# Editing a minibinder against a capsular biosynthesis protein

The target was a capsular biosynthesis protein. Its binding site combined a helical face, rich in aromatic, aliphatic and basic side chains, with neighbouring loops. The binder was a 77-residue miniprotein.

Target sequence: MRVALLEHYGGTWMDATILLTDEIPQEILNSDFFVFHNSLGEIDNPVLYPVWFIHAKQHNRTICEIRNVLFAYWKRNNHVPEYLFSNIVITQIMRSSPEVEKKMPYLNSDYSEYLVRVLGDRFTEEKFNWIKRLTGIHKLTYKLEPSIDKEETVYHYLVRNL

Starting binder: MITIEVRRESRDVVVVELREGGRSAVIRAYRDRSRGFPYLLMFYEIESAEAVELFRRLDARELRRLARAVRRAFAAQ

A model of the two together, with the target as the first chain:
Amino acid sequence: MRVALLEHYGGTWMDATILLTDEIPQEILNSDFFVFHNSLGEIDNPVLYPVWFIHAKQHNRTICEIRNVLFAYWKRNNHVPEYLFSNIVITQIMRSSPEVEKKMPYLNSDYSEYLVRVLGDRFTEEKFNWIKRLTGIHKLTYKLEPSIDKEETVYHYLVRNL
Amino acid sequence: MITIEVRRESRDVVVVELREGGRSAVIRAYRDRSRGFPYLLMFYEIESAEAVELFRRLDARELRRLARAVRRAFAAQ
Repeated sequence: MRVALLEHYGGTWMDATILLTDEIPQEILNSDFFVFHNSLGEIDNPVLYPVWFIHAKQHNRTICEIRNVLFAYWKRNNHVPEYLFSNIVITQIMRSSPEVEKKMPYLNSDYSEYLVRVLGDRFTEEKFNWIKRLTGIHKLTYKLEPSIDKEETVYHYLVRNL
Repeated sequence: MITIEVRRESRDVVVVELREGGRSAVIRAYRDRSRGFPYLLMFYEIESAEAVELFRRLDARELRRLARAVRRAFAAQ
């Protein structure tokens, strides 16, 4: 779904779990194709590129190729076989297209996945300002432990003020 | 230029020291073994305004170098 829409219209896909605290960087918006890099540069990681944030210009060749591989799989199978299938497809395509990766901005997903790890911590404005200075794009989660919903937590602050 | 030094602190914790001129900061990279995946998951614990500023200014080459150093420090265990 997301890949077909991006190929046809161009633009930026963000999962519903994304919190924006600043404008999307111009280096992303000006790129032909963009995904974050997962994990601190683990080269053999089969899911090197997350799929929760994808930017592509209309009819971009890389997004077209991703779409075609996913559709070819769907034609032979009734459903996507696993949670990480799209990640694996994107990773393999990017490995076969090193020129695309060279042109793409390098942004590490660890910056975007920091806030989600501290949702249960005590909120302080100072630390939240530090987190916002690292990145304006934060990947959160629907999977929350009940203990995280306490008045003093970062999570409670976000729910109340956003 | 920011210099990066990495040392193992424990099985699941690597300490990273960032230096630039007269400024320095320490951050921690953690290996999260609680998940069911075989992947190495790392976090950066940021404990000071200086750490945020130095960490934010790392460019793509420096980030890749940091990632390799942290990964090697965990793998040497």

None of these binders was made or assayed; all structures and binding effects are predictions. Each variant was built on and compared with the template, meaning the best design so far. Edits always refer to binder residues.

## Strand 4 and the helices

Per the model, binding after F43→H/A60→P moved downward. The binder's F43, on strand 4, had rested against target R117, and its A60, on helix 2, against target Y106. The variant could not be placed reliably on the target, and neither edit could be blamed alone.

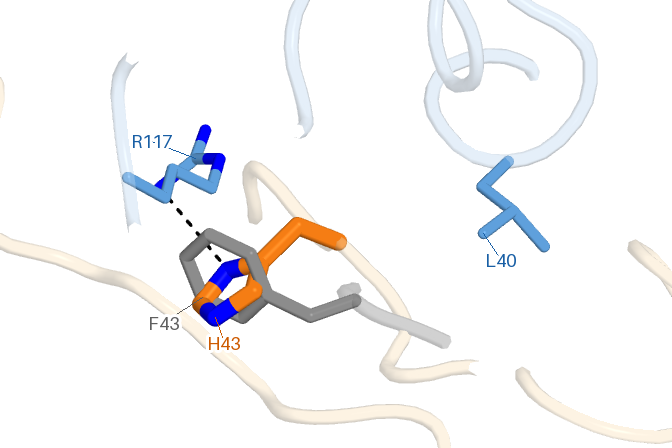
F43→H is shown near target L40 and R117, with the old side chain gray, the new one orange and target residues blue. These views use one predicted model apiece and draw its polar contacts as dashes; the text goes by what most predictions agree on, which may be fewer bonds.

Next came S48→A/A67→I, predicted to bind more loosely than the template. The binder's loop residue S48 had only grazed target W130, while its A67, on helix 2, had met target L40. Isoleucine may have crowded that spot, but the pairing of edits and an uncertain pose left the cause open.

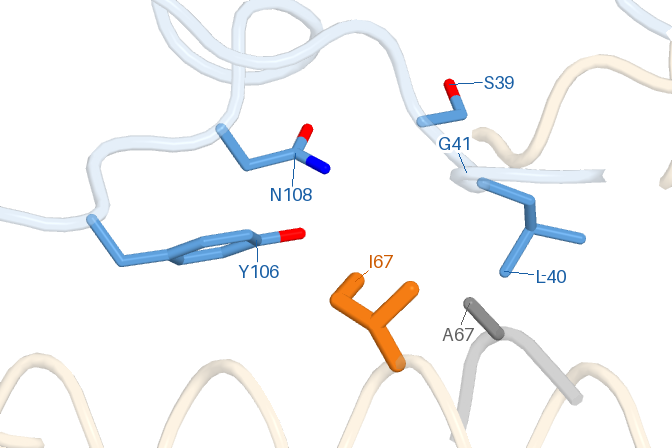
A67→I is shown with target S39, L40, G41, Y106 and N108.

Following F43→E, the modelled complex showed impaired binding. Glutamate might seem a natural partner for target R117, yet no dependable pose emerged. The position may have needed a ring's flat surface more than an opposite charge.

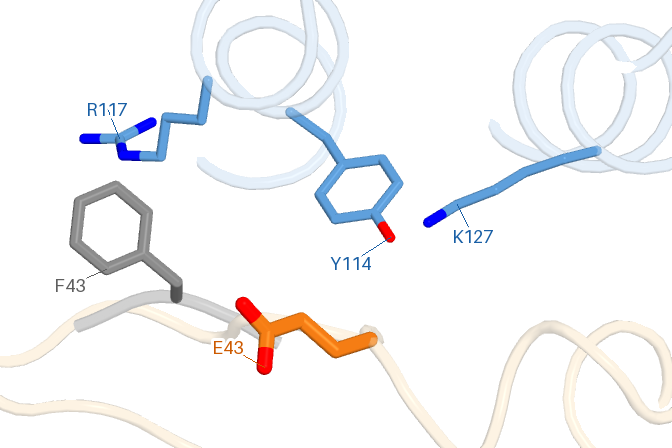
F43→E is laid onto the earlier design's pose, beside target Y114, R117 and K127.

With R64→I, computed binding fell. This helix 2 arginine had formed a salt bridge with target E101 and leaned on target Y106. Isoleucine lacks both its charge and its reach, which may explain why the variant found no clear placement.

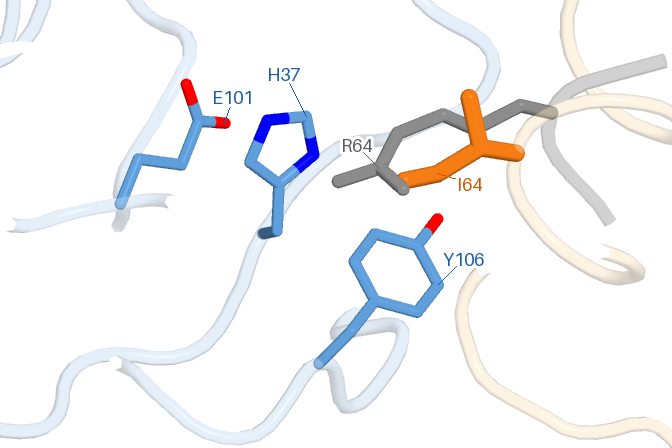
R64→I is shown with target H37, E101 and Y106.

The F55→M variant was a tighter predicted binder and became the template. On helix 1, methionine kept the backbone hydrogen bond and packing with target Y111 but gave up contact with target L134, while binder A67 left target L40. These losses did not explain the gain.

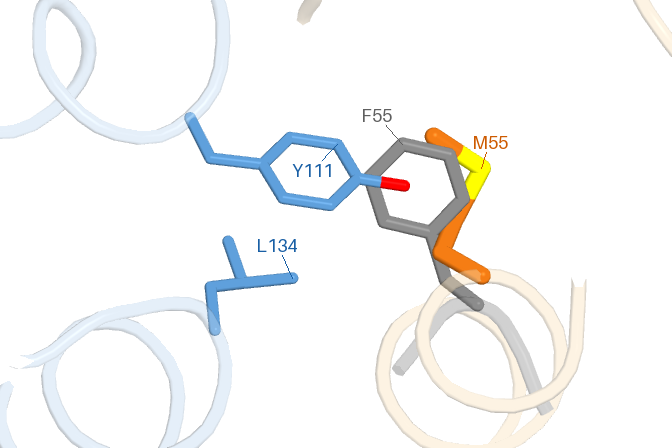
F55→M is shown with target Y111 and L134.

After L40→D/A67→M, the complex showed severely impaired binding in the model and had no reliable pose. Binder L40 had brushed target G41 and E42, and binder A67 had sat against target S39. Aspartate might have repelled target E42, or methionine might have been too bulky; the variant did not separate these possibilities.

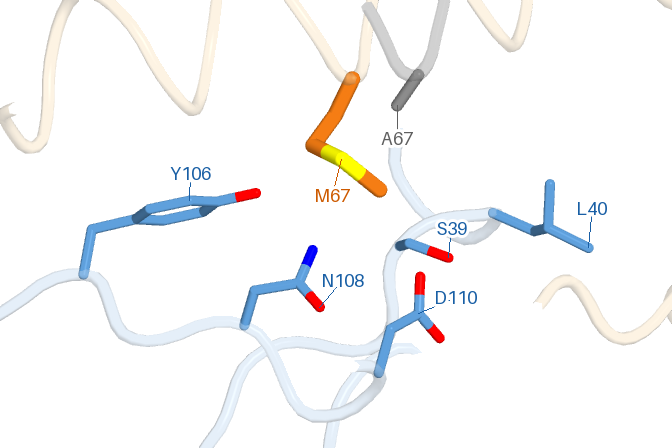
A67→M is shown with target S39, L40, Y106, N108 and D110.

Per the model, L41→H/F43→H moved binding upward, and both edits were carried forward. Binder L41 had scarcely reached target G41, whereas H41 lay against target R117. Position 43 switched from that arginine to target Y114. Elsewhere, binder L40 met target L40, binder I46 reached target I131, and binder E47 formed a salt bridge with target K127.

Histidine's flat, polar ring can stack against arginine or tyrosine, so the pair may have seated strand 4 better on the helical face. Neither edit was tried alone, and H43 had earlier appeared with P60 in a weaker predicted binder, so the credit belonged to the pair.

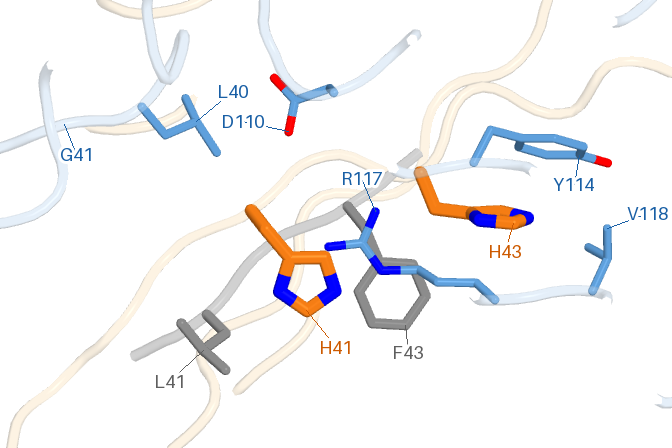
L41→H/F43→H is shown with target L40, G41, D110, Y114, R117 and V118.

## The loops and helix 2

The next variant, F37→K/S48→N, was a looser predicted binder than the template. The binder's loop residue F37 had touched target P46 and L84, whereas lysine found no lasting partner. N48 skimmed target W130 much as serine had. Binder Y44 also lost target Y111, and binder I46 lost target W130. Reduced hydrophobic packing was a plausible cause, though either edit could have contributed.

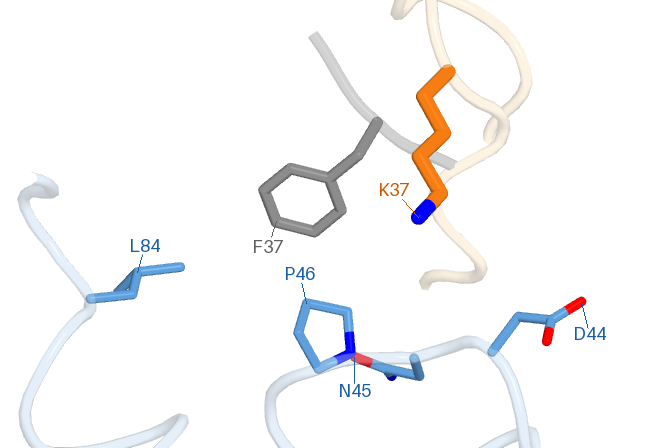
F37→K is shown with target D44, N45, P46 and L84.

Following R71→L, the complex showed weaker computed binding. Arginine had lain against target E42, while leucine only brushed target L40 and G41. A long, positive side chain probably suited this acidic spot better. The strand contacts shifted too: binder H43 moved from target Y114 to target R117, which binder H41 released.

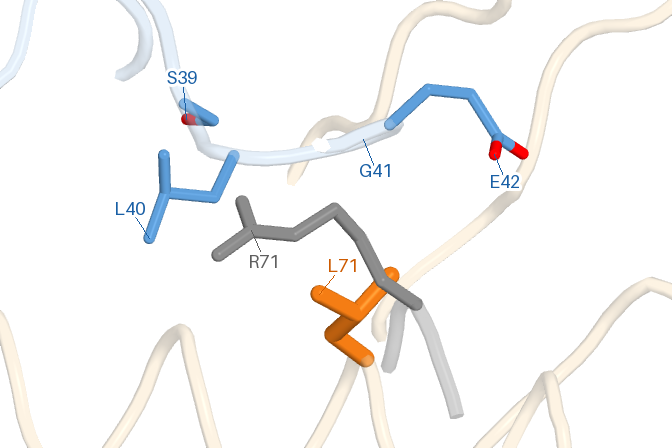
R71→L is shown with target S39, L40, G41 and E42.

With I46→A, predicted binding went down. This loop isoleucine had nestled among target Y114, W130, I131 and L134. Alanine made a backbone hydrogen bond to target Y114 but kept none of that packing, suggesting that a methyl group was too small for the hydrophobic patch.

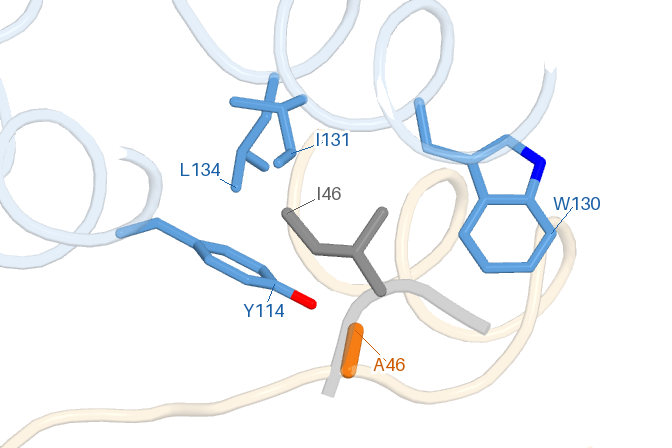
I46→A is shown with target Y114, W130, I131 and L134.

Evaluated alone, S48→A gave a looser binder in the model. The faint contact with target W130 disappeared, and the histidines rearranged as they had after R71→L. Since serine hardly touched the target, its hydroxyl may instead have shaped the binder's turn into helix 1.

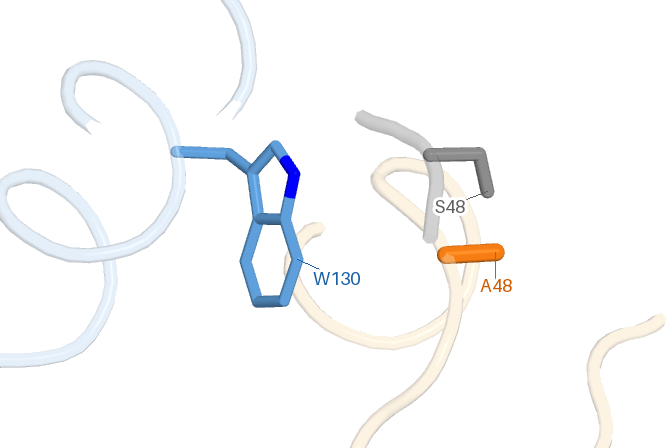
S48→A is shown beside target W130.

After A60→W, the modelled complex showed impaired binding. Tryptophan still met target Y106, but binder R64 lost its contact with that tyrosine. Binder R71 also left target E42, and binder I46 left target I131. The large ring apparently disturbed a fit that alanine had allowed.

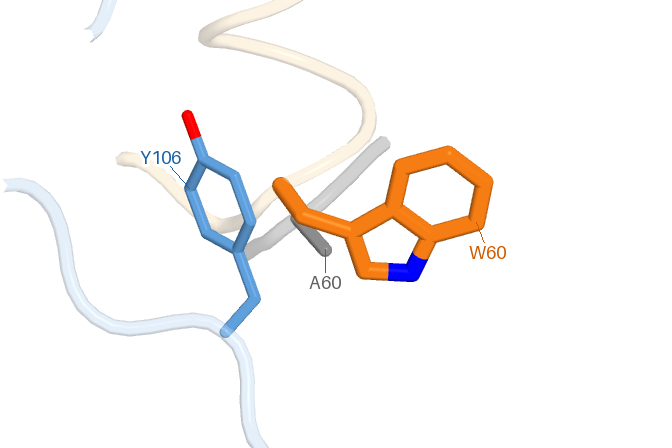
A60→W is shown beside target Y106.

## Helix 1 and the preceding strand and loop

Per the model, binding after M55→F rose, and the restored phenylalanine joined the template. Both residues made a backbone hydrogen bond to target Y111 and rested on target L134, so the contacts offered no explanation. Methionine had been favored before the histidines arrived, which suggested that the preference here depended on how strand 4 was seated. An earlier choice can be worth revisiting once other positions have changed.

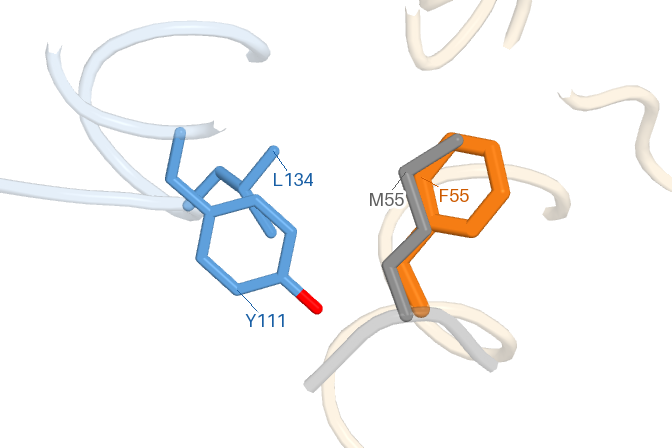
M55→F is shown with target Y111 and L134.

The L40→I variant was predicted to bind about as tightly as the template and was not kept. Isoleucine held on to target L40 but lost target E42. Meanwhile, binder F37 gained target V47 and L84, and binder A67 gained target L40, perhaps offsetting the loss.

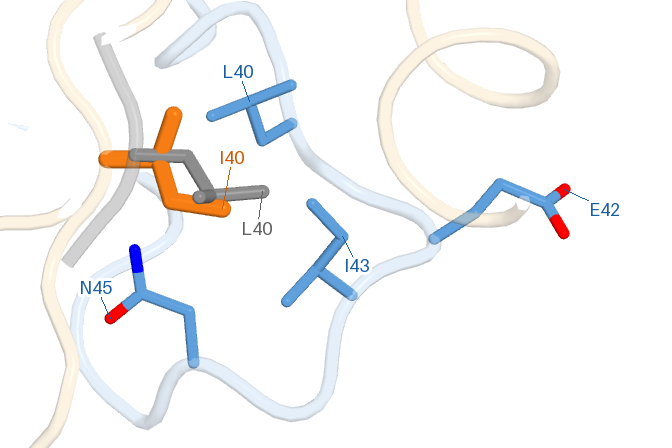
The binder's L40→I is shown with target L40, E42, I43 and N45.

Following S48→V, predicted binding was greatly impaired, and the light touch on target W130 gave way to an uncertain pose. Serine often caps the start of a helix, a job that branched, nonpolar valine does poorly. That reading also fitted alanine, which lacks the hydroxyl. Asparagine can cap helices, but has a different geometry and had only been tried alongside another edit.

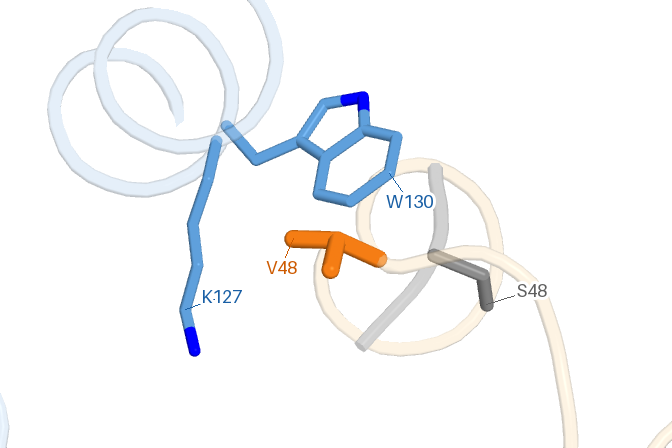
S48→V is laid onto the earlier design's pose, beside target K127 and W130.

With R56→K, computed binding moved neither clearly up nor down, and arginine stayed. Lysine preserved the hydrogen bond from helix 1 to the backbone of target R133 and avoided the close approach of their positive charges. However, binder M42 lost its backbone hydrogen bond to target D110, possibly cancelling any benefit.

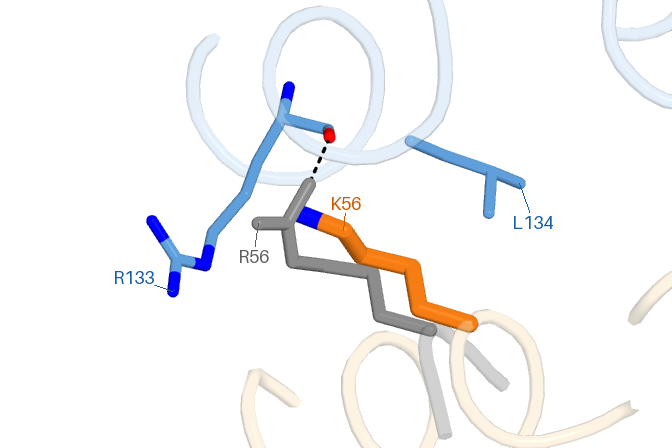
R56→K is shown with target R133 and L134.

## The whole interface

The best design was the template produced by M55→F. It differed from the start only by L41→H/F43→H, yet was predicted to bind far better, with a confidently modelled interface.

Final binder: MITIEVRRESRDVVVVELREGGRSAVIRAYRDRSRGFPYLHMHYEIESAEAVELFRRLDARELRRLARAVRRAFAAQ

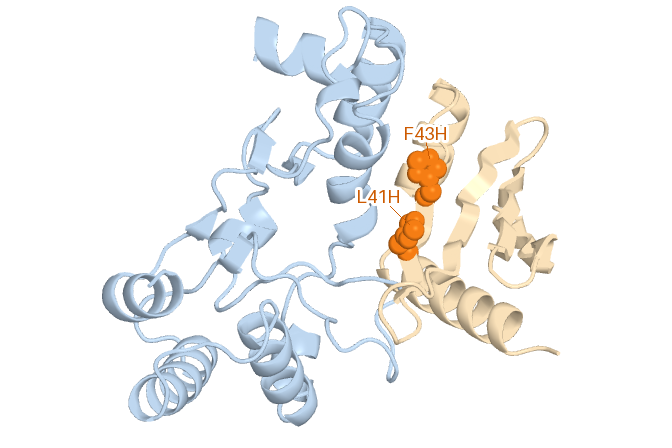
The final complex is shown with the target pale blue, the binder pale orange and the changed side chains, H41 and H43, as orange spheres.

On the target's helical face, the predictions favored a pair of histidines at binder positions 41 and 43, against target R117 and Y114. They also favored a substantial hydrophobic side chain at 46 and, alongside the histidines, phenylalanine at 55. Binder M42 and Y44 covered target D110 and Y111, while binder E47 and E53 formed salt bridges with target K127 and R133, although those four binder positions were never varied.

Against the target's loops, the predictions favored a small residue at binder position 60 and arginine at 64, both beside target Y106, and arginine at 71 facing target E42. They tolerated leucine or isoleucine at binder position 40, and arginine or lysine at 56. They disfavored glutamate at 43, shrinking 46, a bulky ring at 60, aliphatic replacements at 64 or 71, and replacing the binder's S48, however little it touched the target.